Target, the large ribosomal subunit protein bL17 of Helicobacter hepaticus: MRHRHGYRKLGRTSAHRKALLKNLAIALIEYGKIEIGVFKAKELQSYIEKLITAARSGDLNAHRYVFAYLQNKSATKKLITEIAPKYASRNGGYTRIQRTRLRRGDASQMAIIELV

Starting design, a 93-residue minibinder: DDDGEHVVVLLPKKLSEEELREEAESVRKTPGLSDKVPIAVISEPSEVSEEEFNRLLRSIGGTSEKMQKFLRNSALLAEEEGEDVVIREPKKQ

This is the structural model for those sequences.
Amino acid sequence: MRHRHGYRKLGRTSAHRKALLKNLAIALIEYGKIEIGVFKAKELQSYIEKLITAARSGDLNAHRYVFAYLQNKSATKKLITEIAPKYASRNGGYTRIQRTRLRRGDASQMAIIELV
Amino acid sequence: DDDGEHVVVLLPKKLSEEELREEAESVRKTPGLSDKVPIAVISEPSEVSEEEFNRLLRSIGGTSEKMQKFLRNSALLAEEEGEDVVIREPKKQ
């Protein structure tokens, strides 16, 4: 046995990976929390917190920036008008990642990421 | 009228009926999840017709047409990437 593809690390197409992250961010915005693999949750956390920080200014540049990532008018509006204002006095720490039990069969660590 | 609290579990792998039940039970044990929140588990979403996918979503809380399309697209992307995704109902704004 042998083989070494234990780390064929790159998701093959960055467009597909970006599309998934975009949709996960939209889901987090619309639903408030989701559960995914812990590594993807960390990627999403970096992604969404950058958007929240940009969204706090509420101006046209913030709207353009967020929309360029989410490409979703409803989620962009919600992030700017409902979510980001809650964090106006804080810099960072807008989400929480909490490891849950695991997985089902393969020791894969799952985590909840949620807006705080 | 209550906001449609529900959980949708999107699994790329094909699962037997028993495995689907086990996954739903596993999700039910997630910290902070109410016992009354409906859970839908959808495995191998590319093998589920759009009509059946939407019917399952309606059975657990009546997700809007726009959200149904969003969830289906997300399920297909997650399957392509090999990611399990569990979407939790928003608590309320």
């Amino acid at each position: 046995m042998r083989h070494r593809h234990g780390y064929r690390k790159l998701g093959r197409t960055s467009a597909h990976r970006k599309a998934l992250l975009k949709n996960l961010a939209i889901a987090l915005i619309e639903y408030g929390k989701i559960e995914i693999g812990v590594f993807k949750a960390k990627e999403l956390q970096s992604y969404i917190e950058k958007l929240i920080t940009a969204a706090r200014s509420g101006d046209l540049n913030a709207h353009r920036y967020v929309f360029a990532y989410l490409q979703n008018k409803s989620a962009t509006k919600k992030l700017i008008t409902e979510i980001a204002p809650k964090y106006a006095s804080r810099n960072g720490g807008y989400t929480r990642i909490q490891r849950t039990r695991l997985r089902r069969g393969d020791a894969s660590q799952m985590a909840i990421i949620e807006l705080v | 009228d209550d906001d449609g609290e529900h959980v949708v579990v999107l699994l790329p792998k094909k699962l037997s009926e028993e495995e689907l039940r086990e996954e739903a039970e596993s999700v039910r044990k997630t910290p902070g999840l109410s016992d009354k929140v409906p859970i839908a588990v959808i495995s191998e979403p590319s093998e589920v017709s759009e009509e059946e996918f939407n019917r399952l979503l309606r059975s657990i809380g009546g997700t809007s047409e726009k959200m149904q399309k969003f969830l289906r697209n997300s399920a297909l992307l997650a399957e392509e990437e090999g990611e399990d995704v569990v979407i939790r109902e928003p608590k309320k704004q």

The site on the target combines a helical surface, including His16 to Tyr31 and Lys40, with a strand running from Lys33 to Gly37. Beside these lie Thr100, Met110, Ile112 and a basic cluster of Arg101, Arg103 and Arg104.

Every structure and verdict here comes from computation, and no affinity has been measured. Each mutant makes one change to the running best, which at first is the starting design.

## Mutant 1: Leu77His

Binder Leu77 lies in helix 3, with unknown contacts because the starting design cannot be placed reliably on the target. Is the Leu77His variant predicted to bind less well than the running best?

Prediction: Yes, less well. The mutant's placement is also uncertain, so contacts cannot explain the loss. Leucine stays.

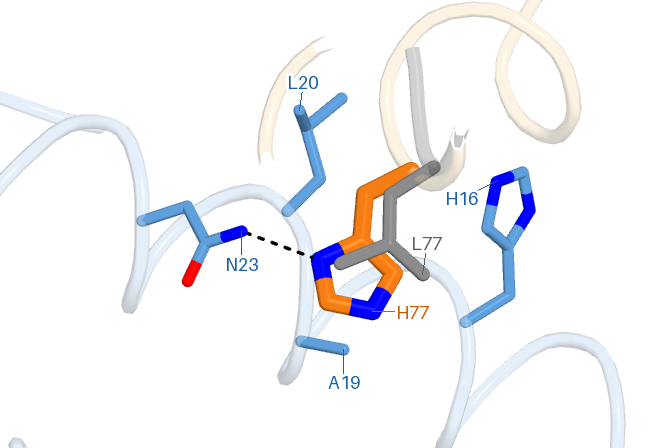
Leu77His is shown near target His16, Ala19, Leu20 and Asn23, with the old side chain gray, the new one orange and target residues blue. These views use one predicted model apiece and draw its polar contacts as dashes; the discussion ignores those that don't recur across predictions.

## Mutant 2: Ser74Leu

Binder Ser74, also in helix 3, likewise has no dependable contacts to inspect. Would Ser74Leu help or hurt the modelled interaction?

Prediction: Help, and greatly. The binder now takes a defined position, with Leu74 against target Asn23 and Leu24. Replacing a small polar group with a larger hydrophobic one probably completes a face that can rest on the target helix. This mutant becomes the running best.

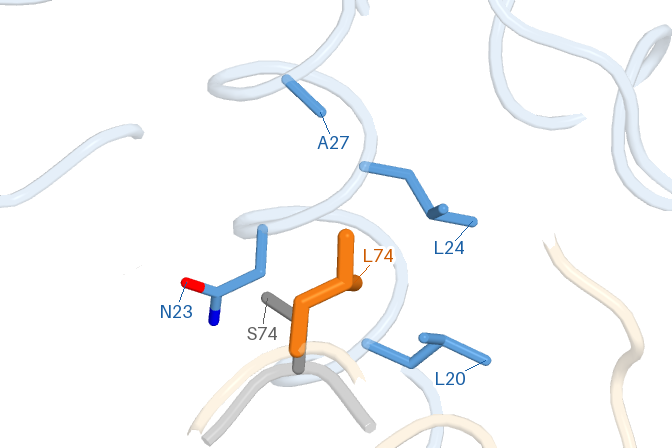
Ser74Leu is shown with target Leu20, Asn23, Leu24 and Ala27.

## Mutant 3: Pro31Phe

Pro31, in binder helix 1, makes no lasting contact with the target. Suppose someone swaps in Pro31Phe. Would that be an upgrade for predicted binding?

Prediction: Yes, an upgrade. Phe31 lies against target Lys33, Glu35 and Ile112. Elsewhere, binder Ser26 gains a hydrogen bond to target Arg101, while binder Met67 leaves target Glu30. The ring likely covers nonpolar surface beyond proline's reach, and removing proline may also ease the helix. The change is carried forward.

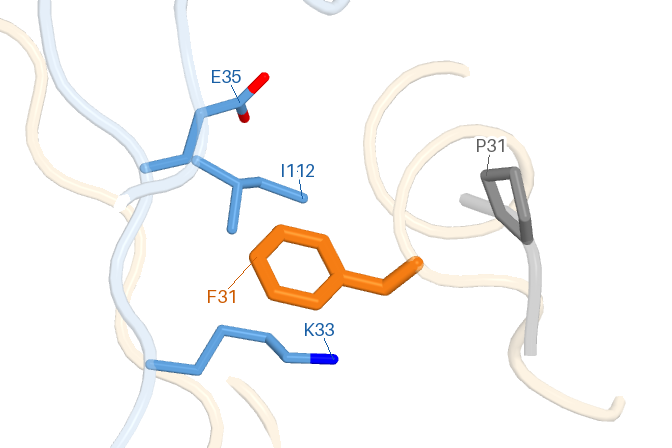
Pro31Phe is shown with target Lys33, Glu35 and Ile112, the old binder laid onto the new pose.

## Mutant 4: Glu22Gln

Glu22, in binder helix 1, forms a salt bridge with target Arg104. Is the Glu22Gln variant expected to be a stronger binder?

Prediction: No, it binds about as well. Gln22 hydrogen-bonds to the same arginine, which suggests that the charge here is dispensable. The running best keeps glutamate.

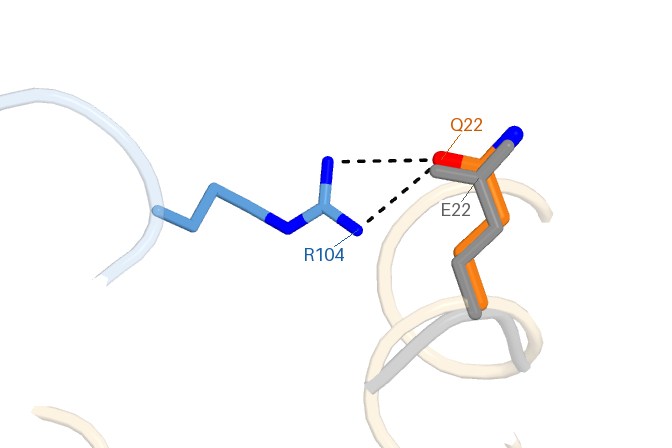
Glu22Gln appears beside target Arg104.

## Mutant 5: Met67Trp

Met67, in binder helix 3, rests against target Tyr31. Is Met67Trp deleterious to modelled binding?

Prediction: No, it is neutral. Trp67 keeps that packing and adds a hydrogen bond to the tyrosine. The new bond may do little more than replace one to water. Methionine is retained.

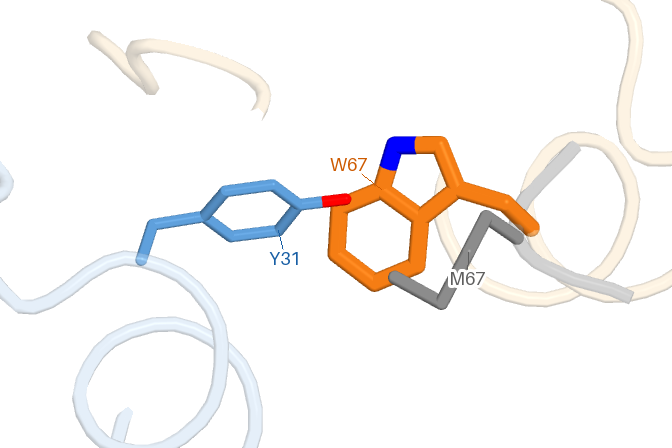
Met67Trp appears beside target Tyr31.

## Mutant 6: Glu89Lys

Glu89, in binder strand 3, also lies against target Tyr31. Is the Glu89Lys variant predicted to bind less well than the running best?

Prediction: No, it binds better. Lys89 meets the same tyrosine, so the contacts leave the gain unexplained. One possibility is that a long, positively charged side chain suits the aromatic ring and neighbouring target Glu30 better than an acid does. Lys89 joins Leu74 and Phe31 in the running best.

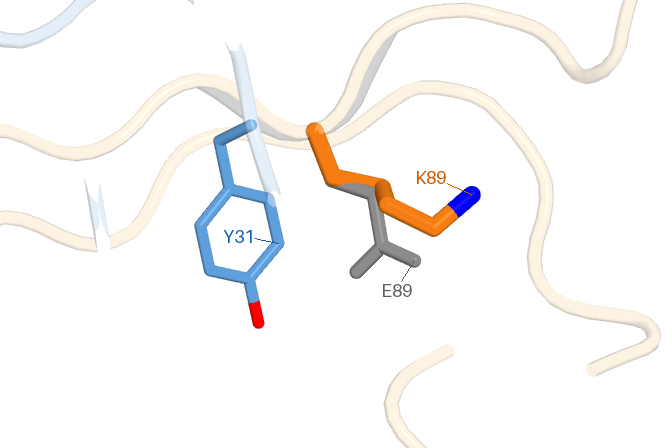
Glu89Lys is shown with target Tyr31.

## Mutant 7: Gly62Val

Gly62 sits in a binder loop and has no regular partner on the target. Would Gly62Val help or hurt the computed interaction?

Prediction: Neither, really. Val62 finds no partner either, so its hydrophobic bulk presumably sits too far away to matter. Glycine stays.

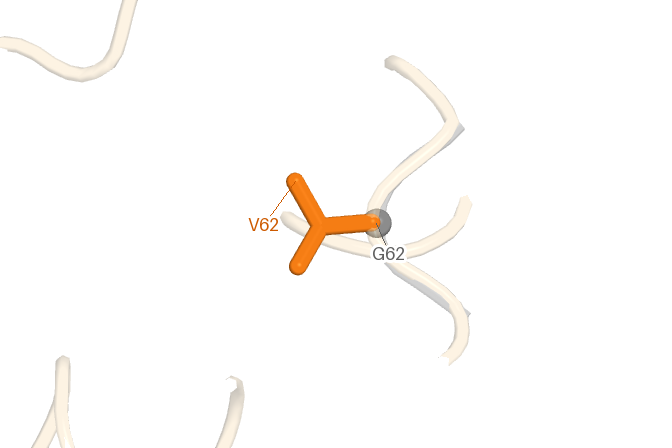
Gly62Val is shown with no target residue near enough to draw.

## Mutant 8: Ser26Trp

Ser26, in binder helix 1, hydrogen-bonds to target Arg101. Would swapping in Ser26Trp be an upgrade for predicted binding?

Prediction: No, a downgrade. Trp26 leans on Arg101 without the hydrogen bond, and binder Leu15 loses contact with target Arg104. The bulky ring may nudge this side of the binder away from the arginines. The change is dropped.

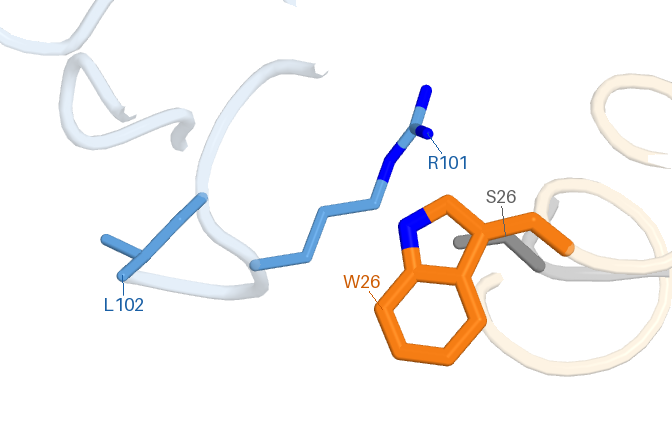
Ser26Trp appears with target Arg101 and Leu102.

## Mutant 9: Glu83Lys

Binder loop residue Glu83 hydrogen-bonds to the backbone of target Gly37 and lies against target Lys40. Is the Glu83Lys variant expected to be a stronger binder?

Prediction: No, it is a far weaker binder. Lys83 only grazes target Leu20, Lys40 and Arg103. Its side chain cannot accept a hydrogen bond from the backbone, and the two basic neighbours probably repel it. Glutamate stays.

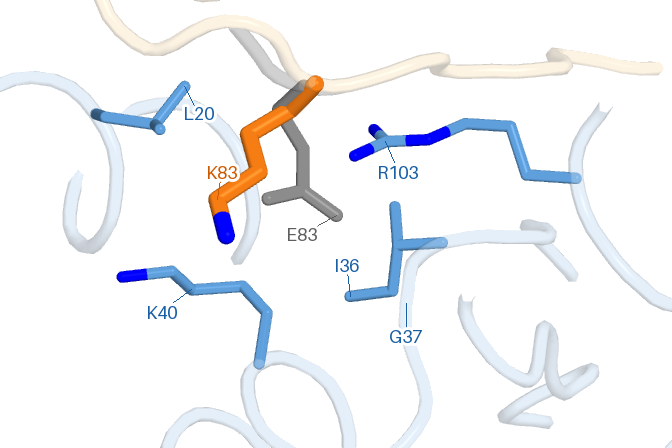
Glu83Lys is shown among target Leu20, Ile36, Gly37, Lys40 and Arg103.

## Mutant 10: Pro90Lys

Pro90, in a binder loop, just brushes target Tyr31. Is Pro90Lys deleterious to modelled binding?

Prediction: No, it is neutral. Lys90 has no persistent target contact, suggesting that proline's light touch contributes little. The running best is unchanged.

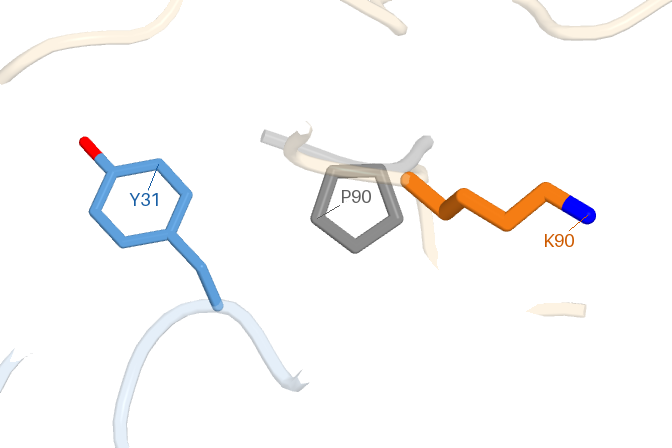
Pro90Lys appears near target Tyr31.

## Mutant 11: Thr30Ser

Thr30, in binder helix 1, sits against target Thr100. Is the Thr30Ser variant predicted to bind less well than the running best?

Prediction: No, about as well. Ser30 keeps that contact and hydrogen-bonds to target Glu35 and Arg101, while binder Ser26 loses its bond to Arg101. The polar contacts seem to rearrange with little net benefit, and threonine remains.

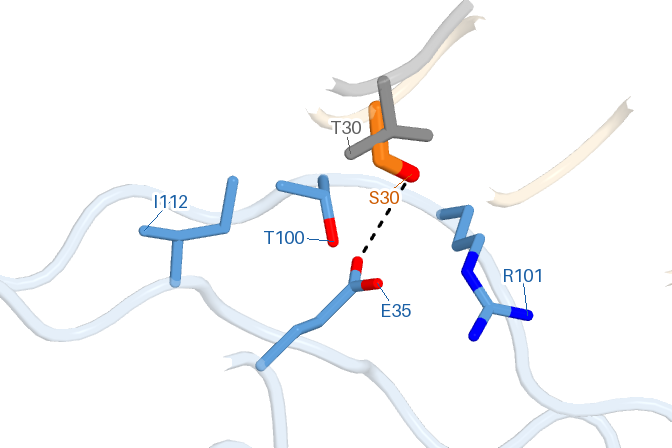
Thr30Ser is shown with target Glu35, Thr100, Arg101 and Ile112.

## Mutant 12: Phe70Leu

Phe70, in binder helix 3, covers target Asn23, Ile26 and Ala27. Would Phe70Leu help or hurt the modelled interaction?

Prediction: Neither, really. Leu70 retains Ile26 and Ala27 and trades Asn23 for target Glu30, while binder Lys66 gains a hydrogen bond to the target's own Ser74. An aliphatic side chain apparently serves this patch about as well as a ring. Phenylalanine stays.

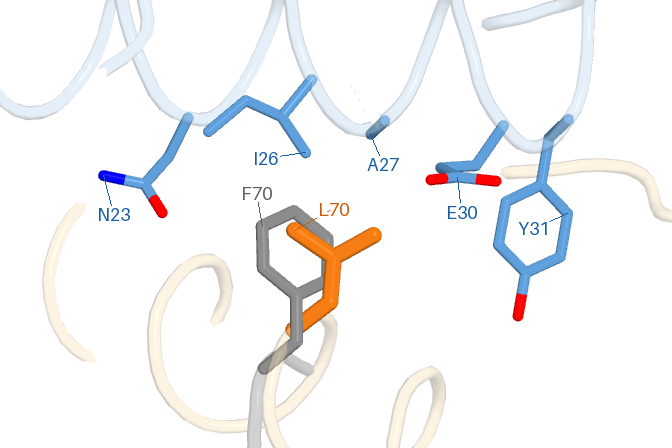
Phe70Leu appears with target Asn23, Ile26, Ala27, Glu30 and Tyr31.

## Mutant 13: Glu83Asp

Glu83 reaches from its binder loop to target Lys40 and the backbone of target Gly37. Suppose Glu83Asp shortens it by one carbon. Would that be an upgrade for predicted binding?

Prediction: No, more of a wash. Asp83 gives up the backbone bond but forms a salt bridge with Lys40, and binder Asp84 gains one with target Arg103. Set beside the lysine result, this suggests that negative charge matters more here than exact length. Glutamate is retained.

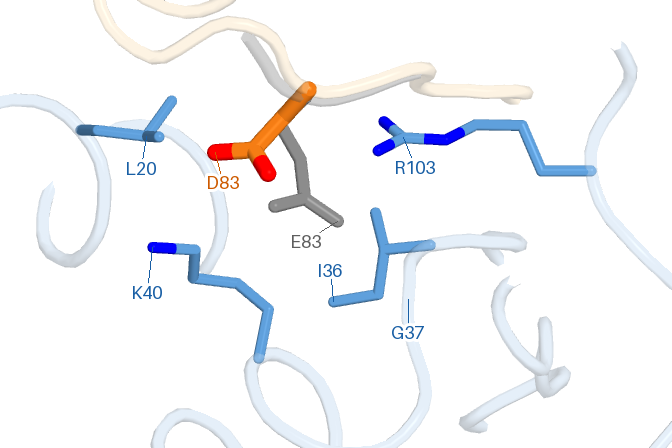
Glu83Asp is shown among target Leu20, Ile36, Gly37, Lys40 and Arg103.

## Mutant 14: Glu80Ser

Glu80, in binder helix 3, makes only glancing contact with target His16. Is the Glu80Ser variant expected to be a stronger binder?

Prediction: No, it binds about as well. Ser80 hydrogen-bonds to His16, but water probably competes for such a bond at the interface rim. The change is not kept.

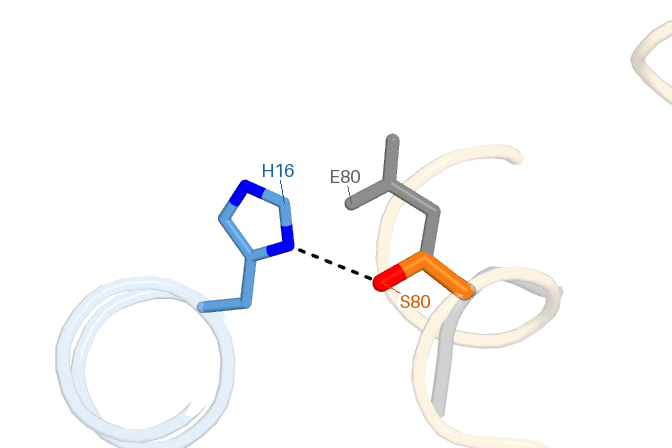
Glu80Ser appears beside target His16.

## Mutant 15: Val85His

Val85, in binder strand 3, nestles against target Leu24 and Ile36. Is Val85His deleterious to modelled binding?

Prediction: Yes, severely deleterious. His85 touches the same pair, but binder Glu83 loses its bond to the backbone of target Gly37. Binder Glu81 gains a hydrogen bond to target His16 and a salt bridge with target Lys40. The larger, polar ring likely fits this hydrophobic spot poorly and shifts the adjoining loop. Valine stays.

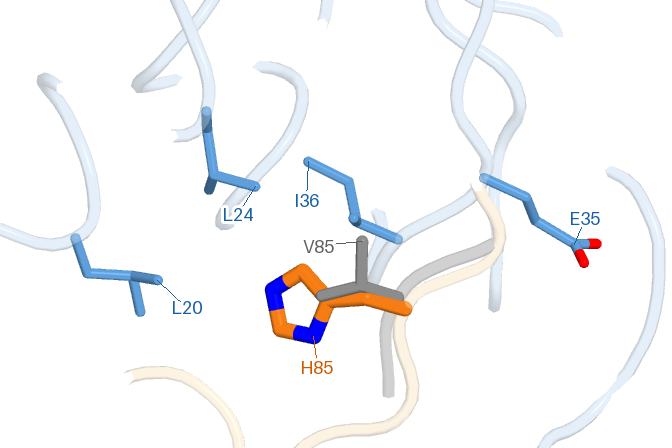
Val85His is shown with target Leu20, Leu24, Glu35 and Ile36.

## Mutant 16: Glu22Trp

In binder helix 1, Glu22 still pairs its charge with target Arg104. Is the Glu22Trp variant predicted to bind less well than the running best?

Prediction: No, about as well. Trp22 makes no consistent target contact, but salt bridges appear from binder Glu19 to target Arg104 and from binder Asp84 to target Arg103. Other acids appear able to cover the loss. The running best stands.

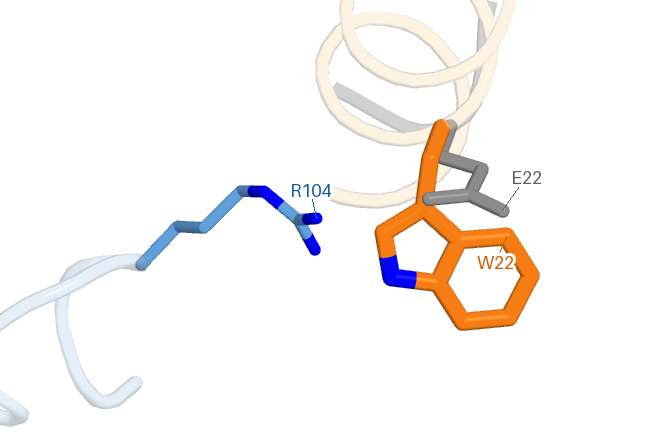
Glu22Trp is shown near target Arg104.

## Mutant 17: Ser26Gln

Ser26 offers target Arg101 a hydrogen bond from binder helix 1. Would Ser26Gln help or hurt the computed interaction?

Prediction: Neither, really. Gln26 only skims Arg101, so the bond looks expendable. Tryptophan's penalty at this position therefore more likely comes from its rigid bulk. Serine remains.

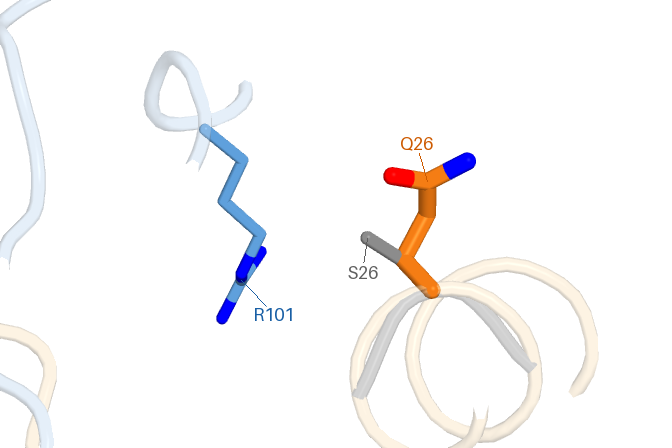
Ser26Gln appears beside target Arg101.

## Mutant 18: Leu15Glu

Leu15, in a binder loop, rests on target Arg104. Would swapping in Leu15Glu be an upgrade for predicted binding?

Prediction: No, more of a wash. Glu15 forms a salt bridge with Arg104, and binder Asp84 gains one with target Arg103. The attraction may merely offset the lost packing and the cost of drawing charges out of water. Leucine stays.

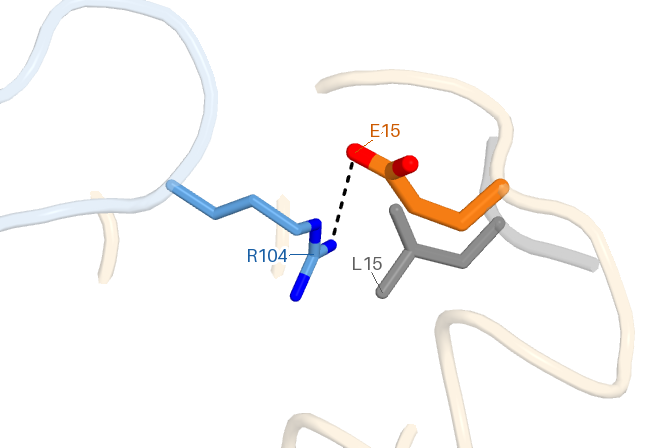
Leu15Glu is shown with target Arg104.

## Mutant 19: Asp84Val

Asp84, in the binder loop before strand 3, lies against target Arg103. Is the Asp84Val variant expected to be a stronger binder?

Prediction: No, it is a much weaker binder. Val84 contacts target Ile36 instead. Two hydrogen bonds vanish, from the binder's Gly82 backbone to target Arg103 and from binder Glu83 to the target's Gly37 backbone, and binder Phe31 leaves target Lys33. Glu83 now pairs with target Arg101 and touches target Met110, while binder Glu81 pairs with target Lys40. The loop seems to settle into a poorer arrangement despite these new salt bridges. Aspartate is retained.

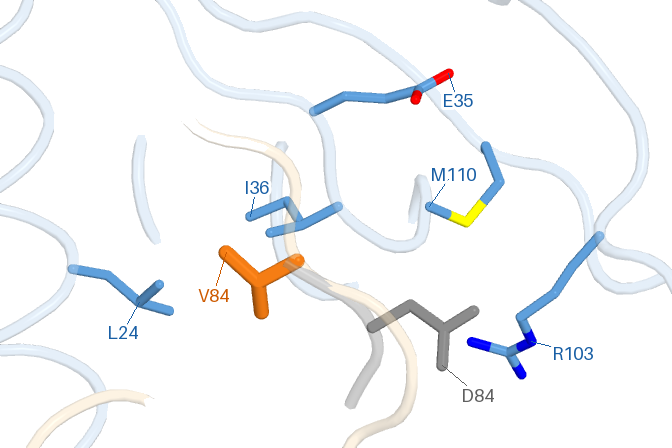
Asp84Val appears with target Leu24, Glu35, Ile36, Arg103 and Met110.

## The overall best design

The Pro31Phe/Ser74Leu/Glu89Lys design has a confidently modelled interface and is predicted to bind far better than the start.

Its sequence: DDDGEHVVVLLPKKLSEEELREEAESVRKTFGLSDKVPIAVISEPSEVSEEEFNRLLRSIGGTSEKMQKFLRNLALLAEEEGEDVVIRKPKKQ

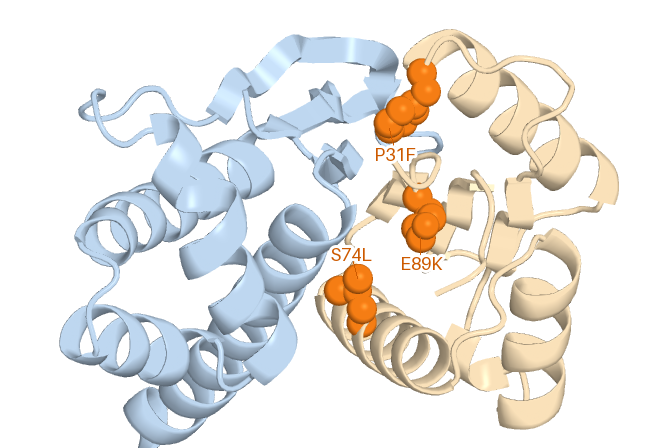
The whole final complex shows the target in pale blue and the binder in pale orange, with side chains that differ from the start as orange spheres.

## What this target wants

The predictions favor a hydrophobic binder face against the target helix, formed by Leu74, Leu77 and either phenylalanine or leucine at 70. Next to it, binder Val85 fits against target Leu24 and Ile36, and binder Val86 pairs backbone to backbone with target Glu35. Phenylalanine is favored over proline at binder position 31, and lysine over glutamate at 89. Serine at 74 and histidine at 77 or 85 are disfavored.

Near target Lys40 and Arg103, the predictions favor an acidic binder loop, with glutamate or aspartate at 83 and aspartate at 84. They argue strongly against lysine at 83 or valine at 84, and also against the bulk of tryptophan at 26. Binder positions 15, 22, 30, 62, 67, 80 and 90 tolerate the changes tried, but extra hydrogen bonds or salt bridges among them bring no clear predicted gain.